Scientist: The target is protein FAM136A from Pectinidae: MEAAQARVQNAVTARSEELEKGQIRSVEAEMYKCNLKCVENQSYSVEDKDHCLERCSSRMMQIQKYVQSEMEAYQNRLQRCAMDCQDKARDKMPASPKDGVVDKIRGELEKCMINCADSHVELVGPMFKRMGKSIASNKYS

The starting nanobody, numbered sequentially along its chain: QVQLVESGGGLVQAGGSLRLSCAASGFIDDPLVMAWYRQAPGKEREWVAAIAVAFGGTKYADSVKGRFTISRDNAKNTVYLQMNSLKPEDTAVYYCYVLGEGHYWGQGTQVTVSA

Co-folded model of the target and the binder:
């Protein structure tokens, strides 16, 4: 089970780094350049400066919310898969299980959960590719 | 030795809330599933809620959905059942159940909901 959890985490981590470097960091650099112009403008009131800074961060805030939403959807899908595995185990478990029945059901449950993990590892690449395209076009569904 | 220690039961008026806890210890590996069951007098034991330890999925019996919340403290292998909007029909002995190296039951904690 631990190895399957690591495969999911490693896939997500690797693709997250690619997304950050490929799409997000340039938007962050633009935000800092924009921020600098806001604070350098001595004709701005404090309120004008704060509104200027808010406008500069708008795209980064949208990206952060979008990526978080996509990651939550991915995690929820994985959780539902694991809960379906648990439903099967609960349905099979007798009230007074005989020798070896619990071990068999436990093994089937663990295998089912490993299959959930591995099937969702395969989804990581396409998911991050889609996110990269949406960020590049500034169009979020 | 595997031990399941339940707490948090008691007497509460209808509409009230209780939080049950089950501390699980003595497991070699992390459990696969932690769950709550209940048994009312003269009735069969019934499943209430479960949490998958890997990935954190939760599921509820229809009779408690929206009122009860199962959660887990990953660091301590403790599972909780937050019970809100309690009804007299929730009166039962509540049992912690863990599926890991084997299956294990707690001793039960009494929950009584008065009208």
């Amino acid at each position: 089970m631990e190895a399957a959890q690591a495969r999911v985490q490693n896939a997500v981590t690797a693709r997250s780094e690619e997304l950050e470097k490929g799409q997000i960091r340039s938007v962050e650099a633009e935000m800092y350049k924009c921020n600098l112009k806001c604070v350098e403008n001595q004709s701005y009131s404090v309120e004008d400066k704060d509104h200027c800074l808010e406008r500069c961060s708008s795209r980064m805030m949208q990206i952060q919310k979008y990526v978080q939403s996509e990651m939550e959807a991915y995690q929820n899908r994985l959780q539902r898969c694991a809960m379906d595995c648990q439903d099967k185990a609960r349905d099979k478990m007798p009230a007074s299980p005989k020798d070896g029945v619990v071990d068999k059901i436990r093994g089937e449950l663990e295998k089912c959960m490993i299959n959930c993990a591995d099937s969702h590892v395969e989804l990581v690449g396409p998911m991050f590719k889609r996110m990269g395209k949406s960020i590049a076009s500034n169009k979020y569904s | 030795q595997v031990q399941l220690v339940e707490s948090g039961g008691g007497l509460v008026q209808a509409g009230g809330s209780l939080r049950l806890s089950c501390a699980a210890s003595g497991f070699i590996d992390d459990p696969l599933v932690m769950a709550w069951y209940r048994q009312a007098p003269g009735k069969e034991r019934e499943w209430v809620a479960a949490i998958a330890v890997a990935f954190g999925g939760t599921k509820y019996a229809d009779s408690v959905k929206g009122r009860f919340t199962i959660s887990r403290d990953n660091a301590k292998n403790t599972v909780y059942l937050q019970m809100n909007s309690l009804k007299p029909e929730d009166t039962a002995v509540y049992y912690c159940y863990v599926l890991g190296e084997g299956h294990y039951w707690g001793q039960g904690t009494q929950v009584t909901v008065s009208a």

Colleague: All structures and binding changes here are computational predictions, not observations.

Scientist: Binder Ala54 rests against target Met1 and Gln5, Gly56 grazes Gln79, and Leu99 brushes Met93, Val102 and Leu109. Is binding impaired by p.Ala54Phe, p.Gly56Phe and p.Leu99Ala?

Colleague: Yes, predicted binding is impaired, with no reliable placement on the target. Two new rings may crowd the CDR2 loop, but the changes can't be judged separately.

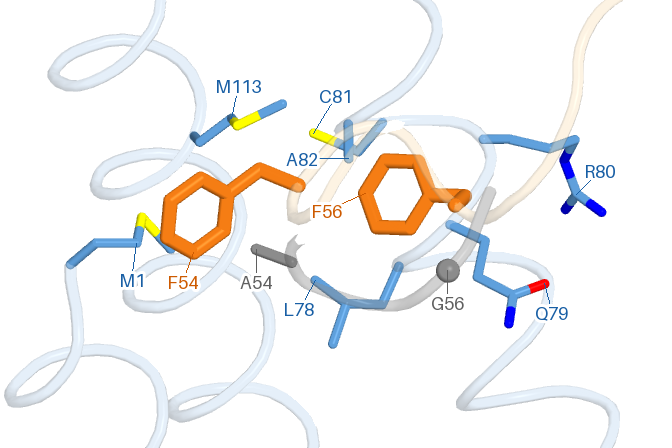
Changes p.Ala54Phe and p.Gly56Phe on the template's pose near target Met1 and Gln79, with old side chains gray, new ones orange and target residues blue. Throughout, dashed lines are the polar contacts of just the one model drawn; the text counts only contacts that most of the models share.

Scientist: Binder Phe55 contacts target Met1, Gln5, Leu78 and Ala117, its backbone hydrogen-bonding to Gln75 and Gln79. Gly56 and Gly57 skim Gln79, the latter also Met83. Do p.Phe55Gln, p.Gly56Pro and p.Gly57Phe make a better binder?

Colleague: No, a poorer one is predicted, its position uncertain. Losing the ring's hydrophobic packing or the glycines' flexibility could be responsible.

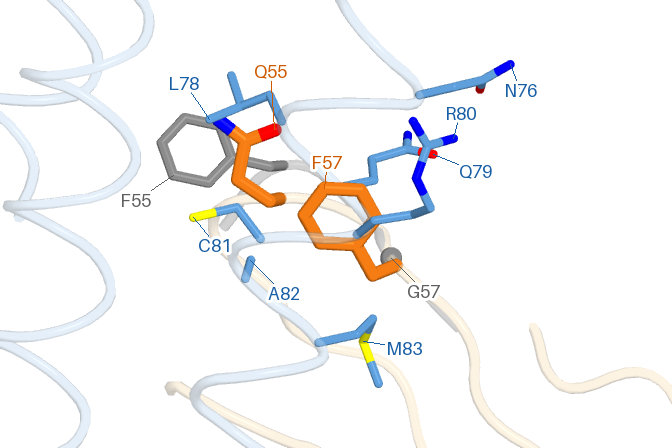
Changes p.Phe55Gln and p.Gly57Phe on the template's pose near target Leu78, Gln79 and Met83.

Scientist: Assess whether p.Leu32Phe, p.Val33Trp and p.Gly57Ser damage binding. In CDR1, Leu32 lies against target Arg106 and Leu109, and Val33 against Gln86; Gly57 has only its light contacts.

Colleague: They do; modelled binding suffers, and no convincing complex forms. CDR1 may lack room for two aromatics, though the serine could contribute.

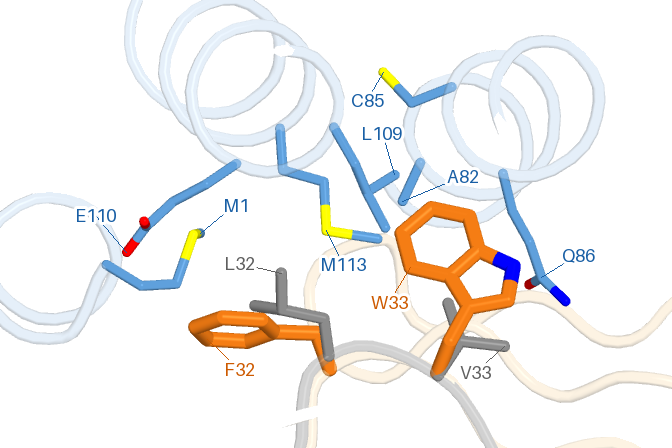
Changes p.Val33Trp and p.Leu32Phe on the template's pose near target Gln86 and Leu109.

Scientist: Binder Ala52 brushes target Ala82, Met83, Gln86 and Met113, while Ala54 meets Met1 and Gln5, and Gly56 grazes Gln79. What do p.Ala52Val, p.Ala54Pro and p.Gly56Asn do to affinity?

Colleague: They lower predicted affinity. Without a dependable pose, no contacts explain why.

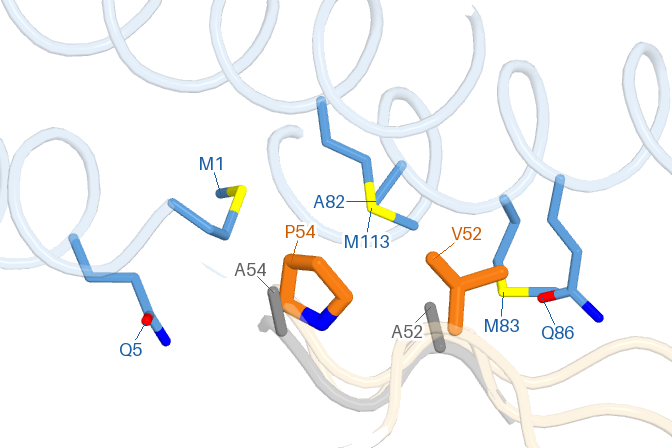
Changes p.Ala54Pro and p.Ala52Val on the template's pose near target Met1, Gln5 and Met83.

Scientist: Binder Lys59 leans on target Met83 and forms a salt bridge with Asp87, though positive Arg90 is close. Does p.Lys59Leu reduce the binder's hold?

Colleague: Yes, the computed hold is reduced, and placement becomes doubtful. Leucine cannot pair with Asp87, so that bridge probably outweighs any repulsion from Arg90.

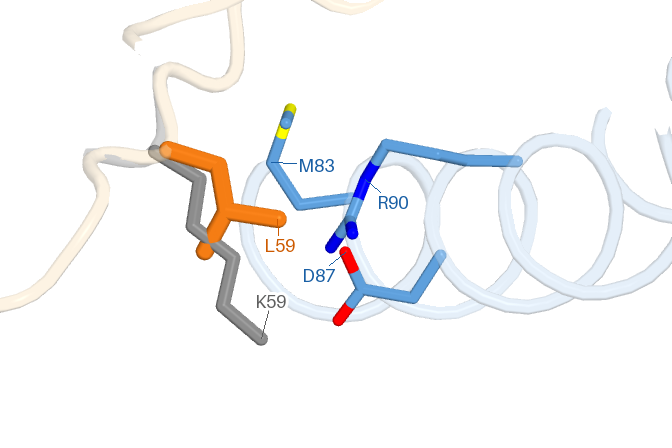
Change p.Lys59Leu on the template's pose near target Met83, Asp87 and Arg90.

Scientist: Binder Ala50 only just reaches target Met83 and Gln86. Is binding impaired by p.Ala50Thr?

Colleague: Yes, it's predicted to be impaired, with no trustworthy pose. Threonine branches next to the backbone, perhaps adding bulk without reaching a polar partner.

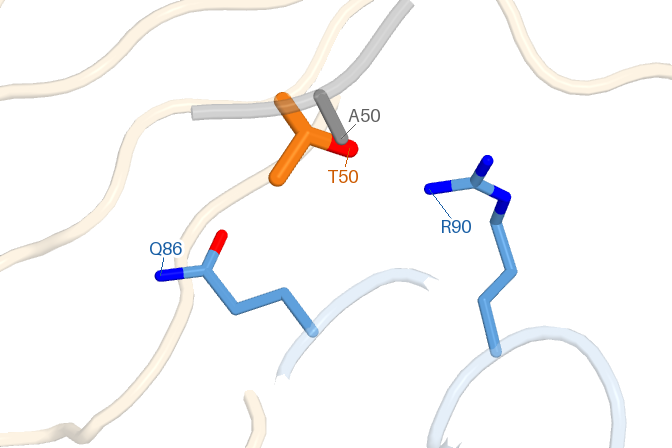
Change p.Ala50Thr near target Gln86 and Arg90.

Scientist: From that same alanine, does p.Ala50Gln give a better binder?

Colleague: Yes, it's the better binder in the predictions and becomes the template. Gln50 hydrogen-bonds to target Gln86 and Arg90. Its longer, flexible side chain apparently carries an amide to partners that alanine and threonine cannot engage.

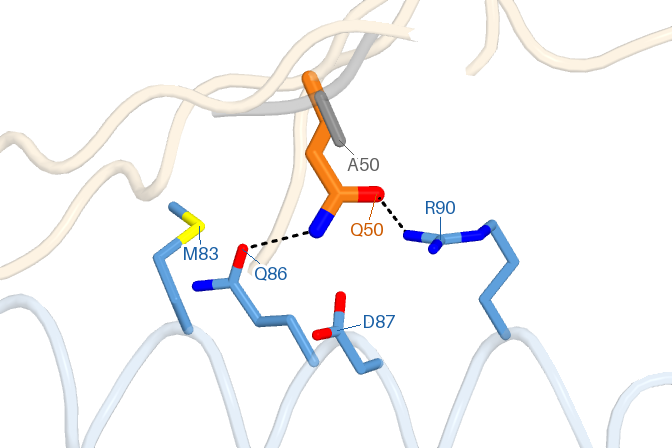
Change p.Ala50Gln near target Met83, Gln86, Asp87 and Arg90.

Scientist: Assess whether p.Ala52Leu, p.Phe55Trp and p.Gly102Ser damage binding. Binder Ala52 skims target Met83 and Gln86, Phe55 sits among Met1, Gln5, Leu78 and Ala117, and Gly102 grazes the target's Val102 and Arg106.

Colleague: They do; predicted binding suffers badly. No credible complex emerges, so contacts can't tell us which change is responsible.

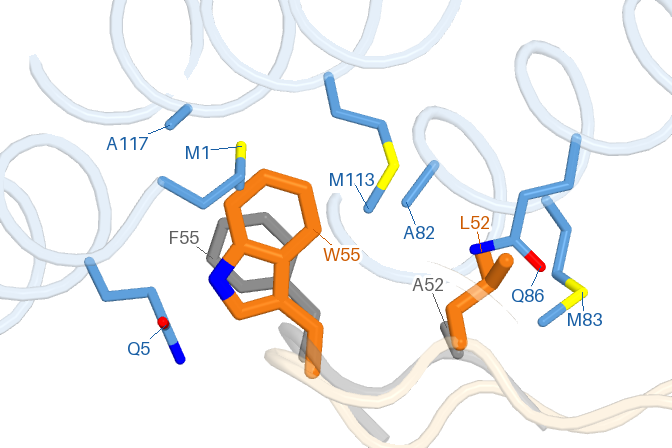
Changes p.Phe55Trp and p.Ala52Leu on the template's pose near target Met1, Met83 and Met113.

Scientist: Binder Val33 rests on target Gln86, Ala54 on Gln5, and Phe55 in the patch around Leu78. Tell me what p.Val33Ser, p.Ala54Pro and p.Phe55Trp do to affinity.

Colleague: They raise predicted affinity greatly, making this the template. Ser33 hydrogen-bonds to target Gln86, as does the backbone of binder Leu32, which trades contact with Arg106 for Glu110. Pro54 touches Met1, Gln5 and Met113, while Trp55 keeps phenylalanine's contacts and adds Ala82 and Met113. A polar partner for Gln86 and fuller hydrophobic packing could both help, but the credit can't be divided. Pro54 and Trp55 each appeared in a weaker design, so context matters.

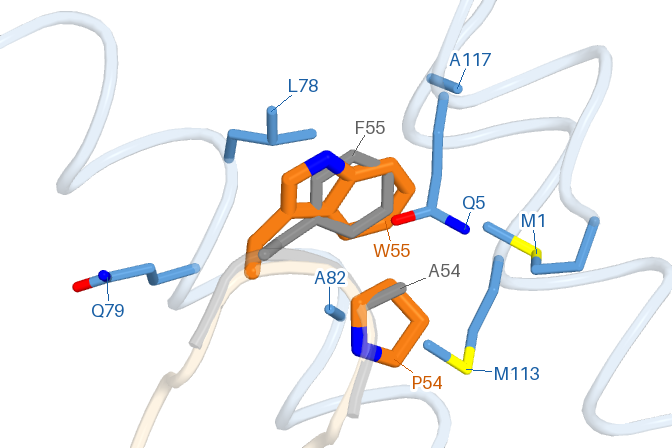
Changes p.Phe55Trp and p.Ala54Pro near target Met1, Leu78, Ala82 and Met113.

Scientist: Binder Leu32 now contacts target Met1, Leu109 and Glu110, Gln50 bonds to Gln86 and Arg90, and Gly56 grazes Gln79. Do p.Leu32Gln, p.Gln50Trp and p.Gly56Ile reduce the hold?

Colleague: Yes, the modelled hold is sharply reduced, leaving the pose unresolved. Giving up leucine's hydrophobic surface, losing glutamine's hydrogen bonds or crowding position 56 might each contribute.

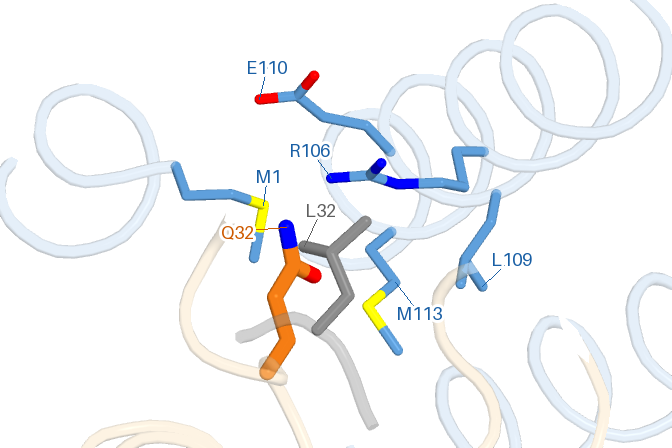
Change p.Leu32Gln near target Met1, Leu109 and Glu110.

Scientist: Binder Ala52 now sits against target Gln86. Is binding impaired by p.Ala52Leu alone?

Colleague: Yes, predicted binding is impaired. Leu52 touches Ala82 and Met83 as well as Gln86, but binder Leu32 loses its backbone bond to Gln86, Trp55 loses Met113, and His103 loses Pro97. In this setting, the larger side chain seems to shift its neighbours, costing more than the new contacts repay.

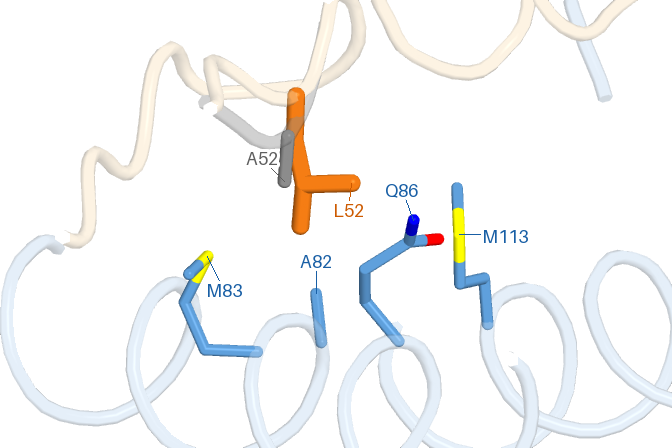
Change p.Ala52Leu near target Ala82, Met83, Gln86 and Met113.

Scientist: Binder Gly56 makes only glancing contact with target Gln79. Does p.Gly56Ile alone give a better binder?

Colleague: No, a much poorer one is predicted, with no settled placement. The loop may need a backbone shape that branched isoleucine adopts poorly. This change alone could account for the loss when it accompanied p.Leu32Gln and p.Gln50Trp.

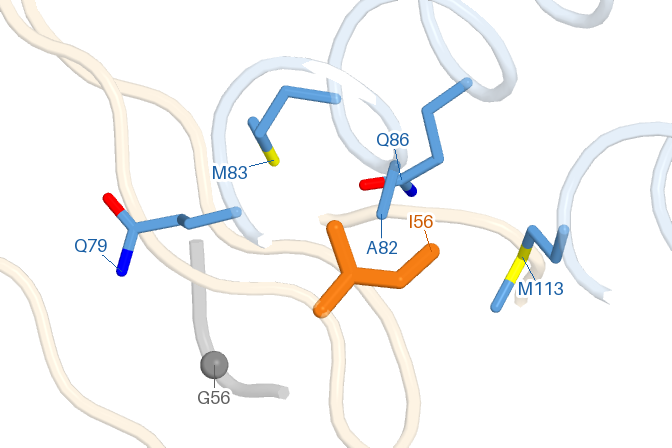
Change p.Gly56Ile near target Gln79, Ala82 and Met83.

Scientist: Assess whether p.Ile51Asp, p.Gly57Leu and p.Thr58Trp damage binding. All three original residues brush target Met83, and Gly57 also Gln79.

Colleague: They do; computed binding suffers heavily, and the pose is unreliable. Ile51 typically points into a nanobody's core, where a charge could unsettle CDR2, but added bulk at 57 or 58 might also matter.

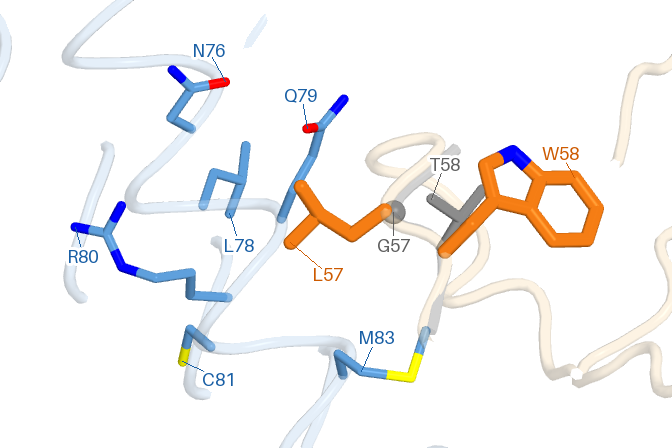
Changes p.Gly57Leu and p.Thr58Trp on the template's pose near target Gln79 and Met83.

Scientist: Binder Gln50 bonds to target Gln86 and Arg90, Trp55 spans the patch around Leu78 and Met113, and Gly57 skims Gln79 and Met83. What do p.Gln50Ala, p.Trp55Phe and p.Gly57Pro do to affinity?

Colleague: They lower predicted affinity steeply, with no believable pose. Reverting position 50 removes the amide that helped earlier, while the smaller ring and rigid proline may add to the cost.

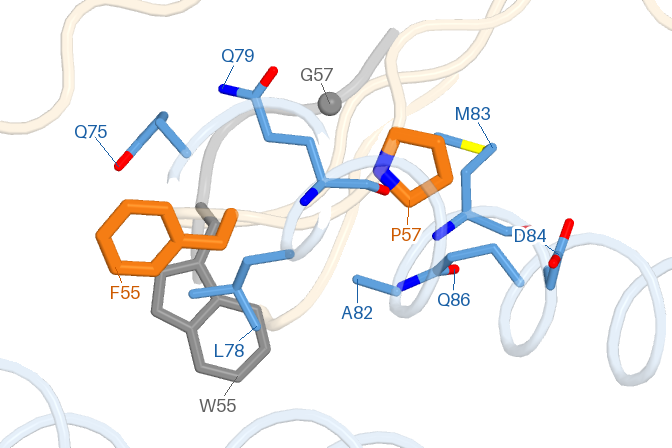
Changes p.Trp55Phe and p.Gly57Pro on the template's pose near target Leu78, Gln79 and Met83.

Scientist: Binder Ala52 rests on target Gln86, Gly56 grazes Gln79, and Glu101 in CDR3 brushes Asp103 and Arg106. Do p.Ala52Leu, p.Gly56Asn and p.Glu101Arg reduce the hold?

Colleague: No, the predicted hold becomes firmer, and this becomes the template. Leu52 nestles against target Ala82, Met83, Gln86 and Met113. Asn56 still only grazes Gln79; asparagine can adopt glycine-like backbone shapes, which may explain its acceptance. Arg101 lies near the like-charged Arg106, but binder Asp30 gains a salt bridge and backbone hydrogen bond with that target arginine, despite approaching Glu110. Binder Leu32 and Gln50 lose their hydrogen bonds to Gln86, and Trp55 loses Met113.

Since Leu52 alone was unfavorable, the gain seems to need Asn56, Arg101 or both, perhaps through a shift that lets Asp30 engage.

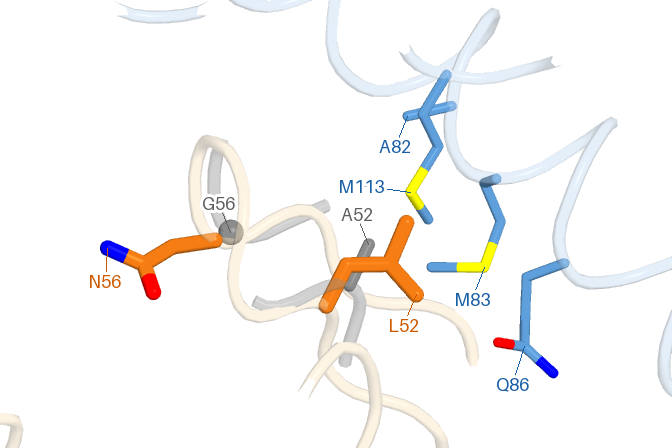
Changes p.Ala52Leu and p.Gly56Asn near target Ala82, Met83, Gln86 and Met113.

Scientist: Which design is best overall?

Colleague: That last one, predicted to bind far better than the start, with a confidently modelled interface. It carries p.Val33Ser, p.Ala50Gln, p.Ala52Leu, p.Ala54Pro, p.Phe55Trp, p.Gly56Asn and p.Glu101Arg.

Its sequence is: QVQLVESGGGLVQAGGSLRLSCAASGFIDDPLSMAWYRQAPGKEREWVAQILVPWNGTKYADSVKGRFTISRDNAKNTVYLQMNSLKPEDTAVYYCYVLGRGHYWGQGTQVTVSA

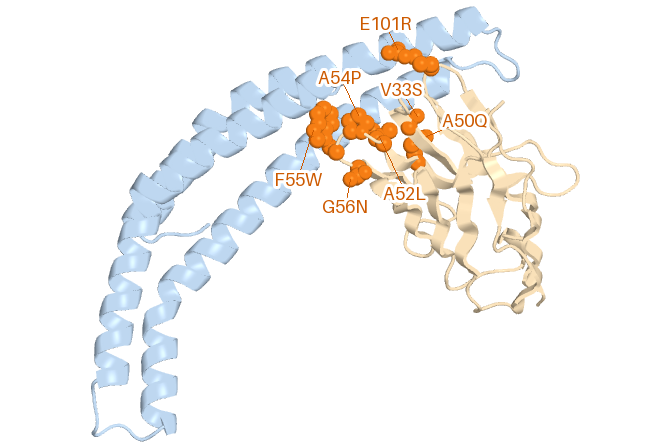
The whole final complex, target pale blue and binder pale orange, with side chains that differ from the start as orange spheres.

Scientist: What does this target want from a binder?

Colleague: The predictions favor hydrophobic packing beside well-placed polar partners on a mostly helical surface. Binder Trp55 and Pro54 cover the patch formed by target Met1, Leu78, Ala82, Met113 and Ala117, and Leu32 covers Leu109. Leu52 adds packing against Met83, but is favored only alongside other changes.

The polar side suits a small hydrogen-bonding residue at binder 33 for target Gln86, a long amide at 50 for Arg90, a positive charge at 59 for Asp87, and an acid at 30 for Arg106. Binder Trp47 also rests on Arg90, and His103 on target Pro97 and Val102.

The clearest changes to avoid are threonine at 50, leucine at 59 and isoleucine at 56, each unfavorable alone. The predictions favor glycine or, in the final combination, asparagine at 56. Keeping Gly57 also looks prudent: every design replacing it fares worse, though always with other changes present.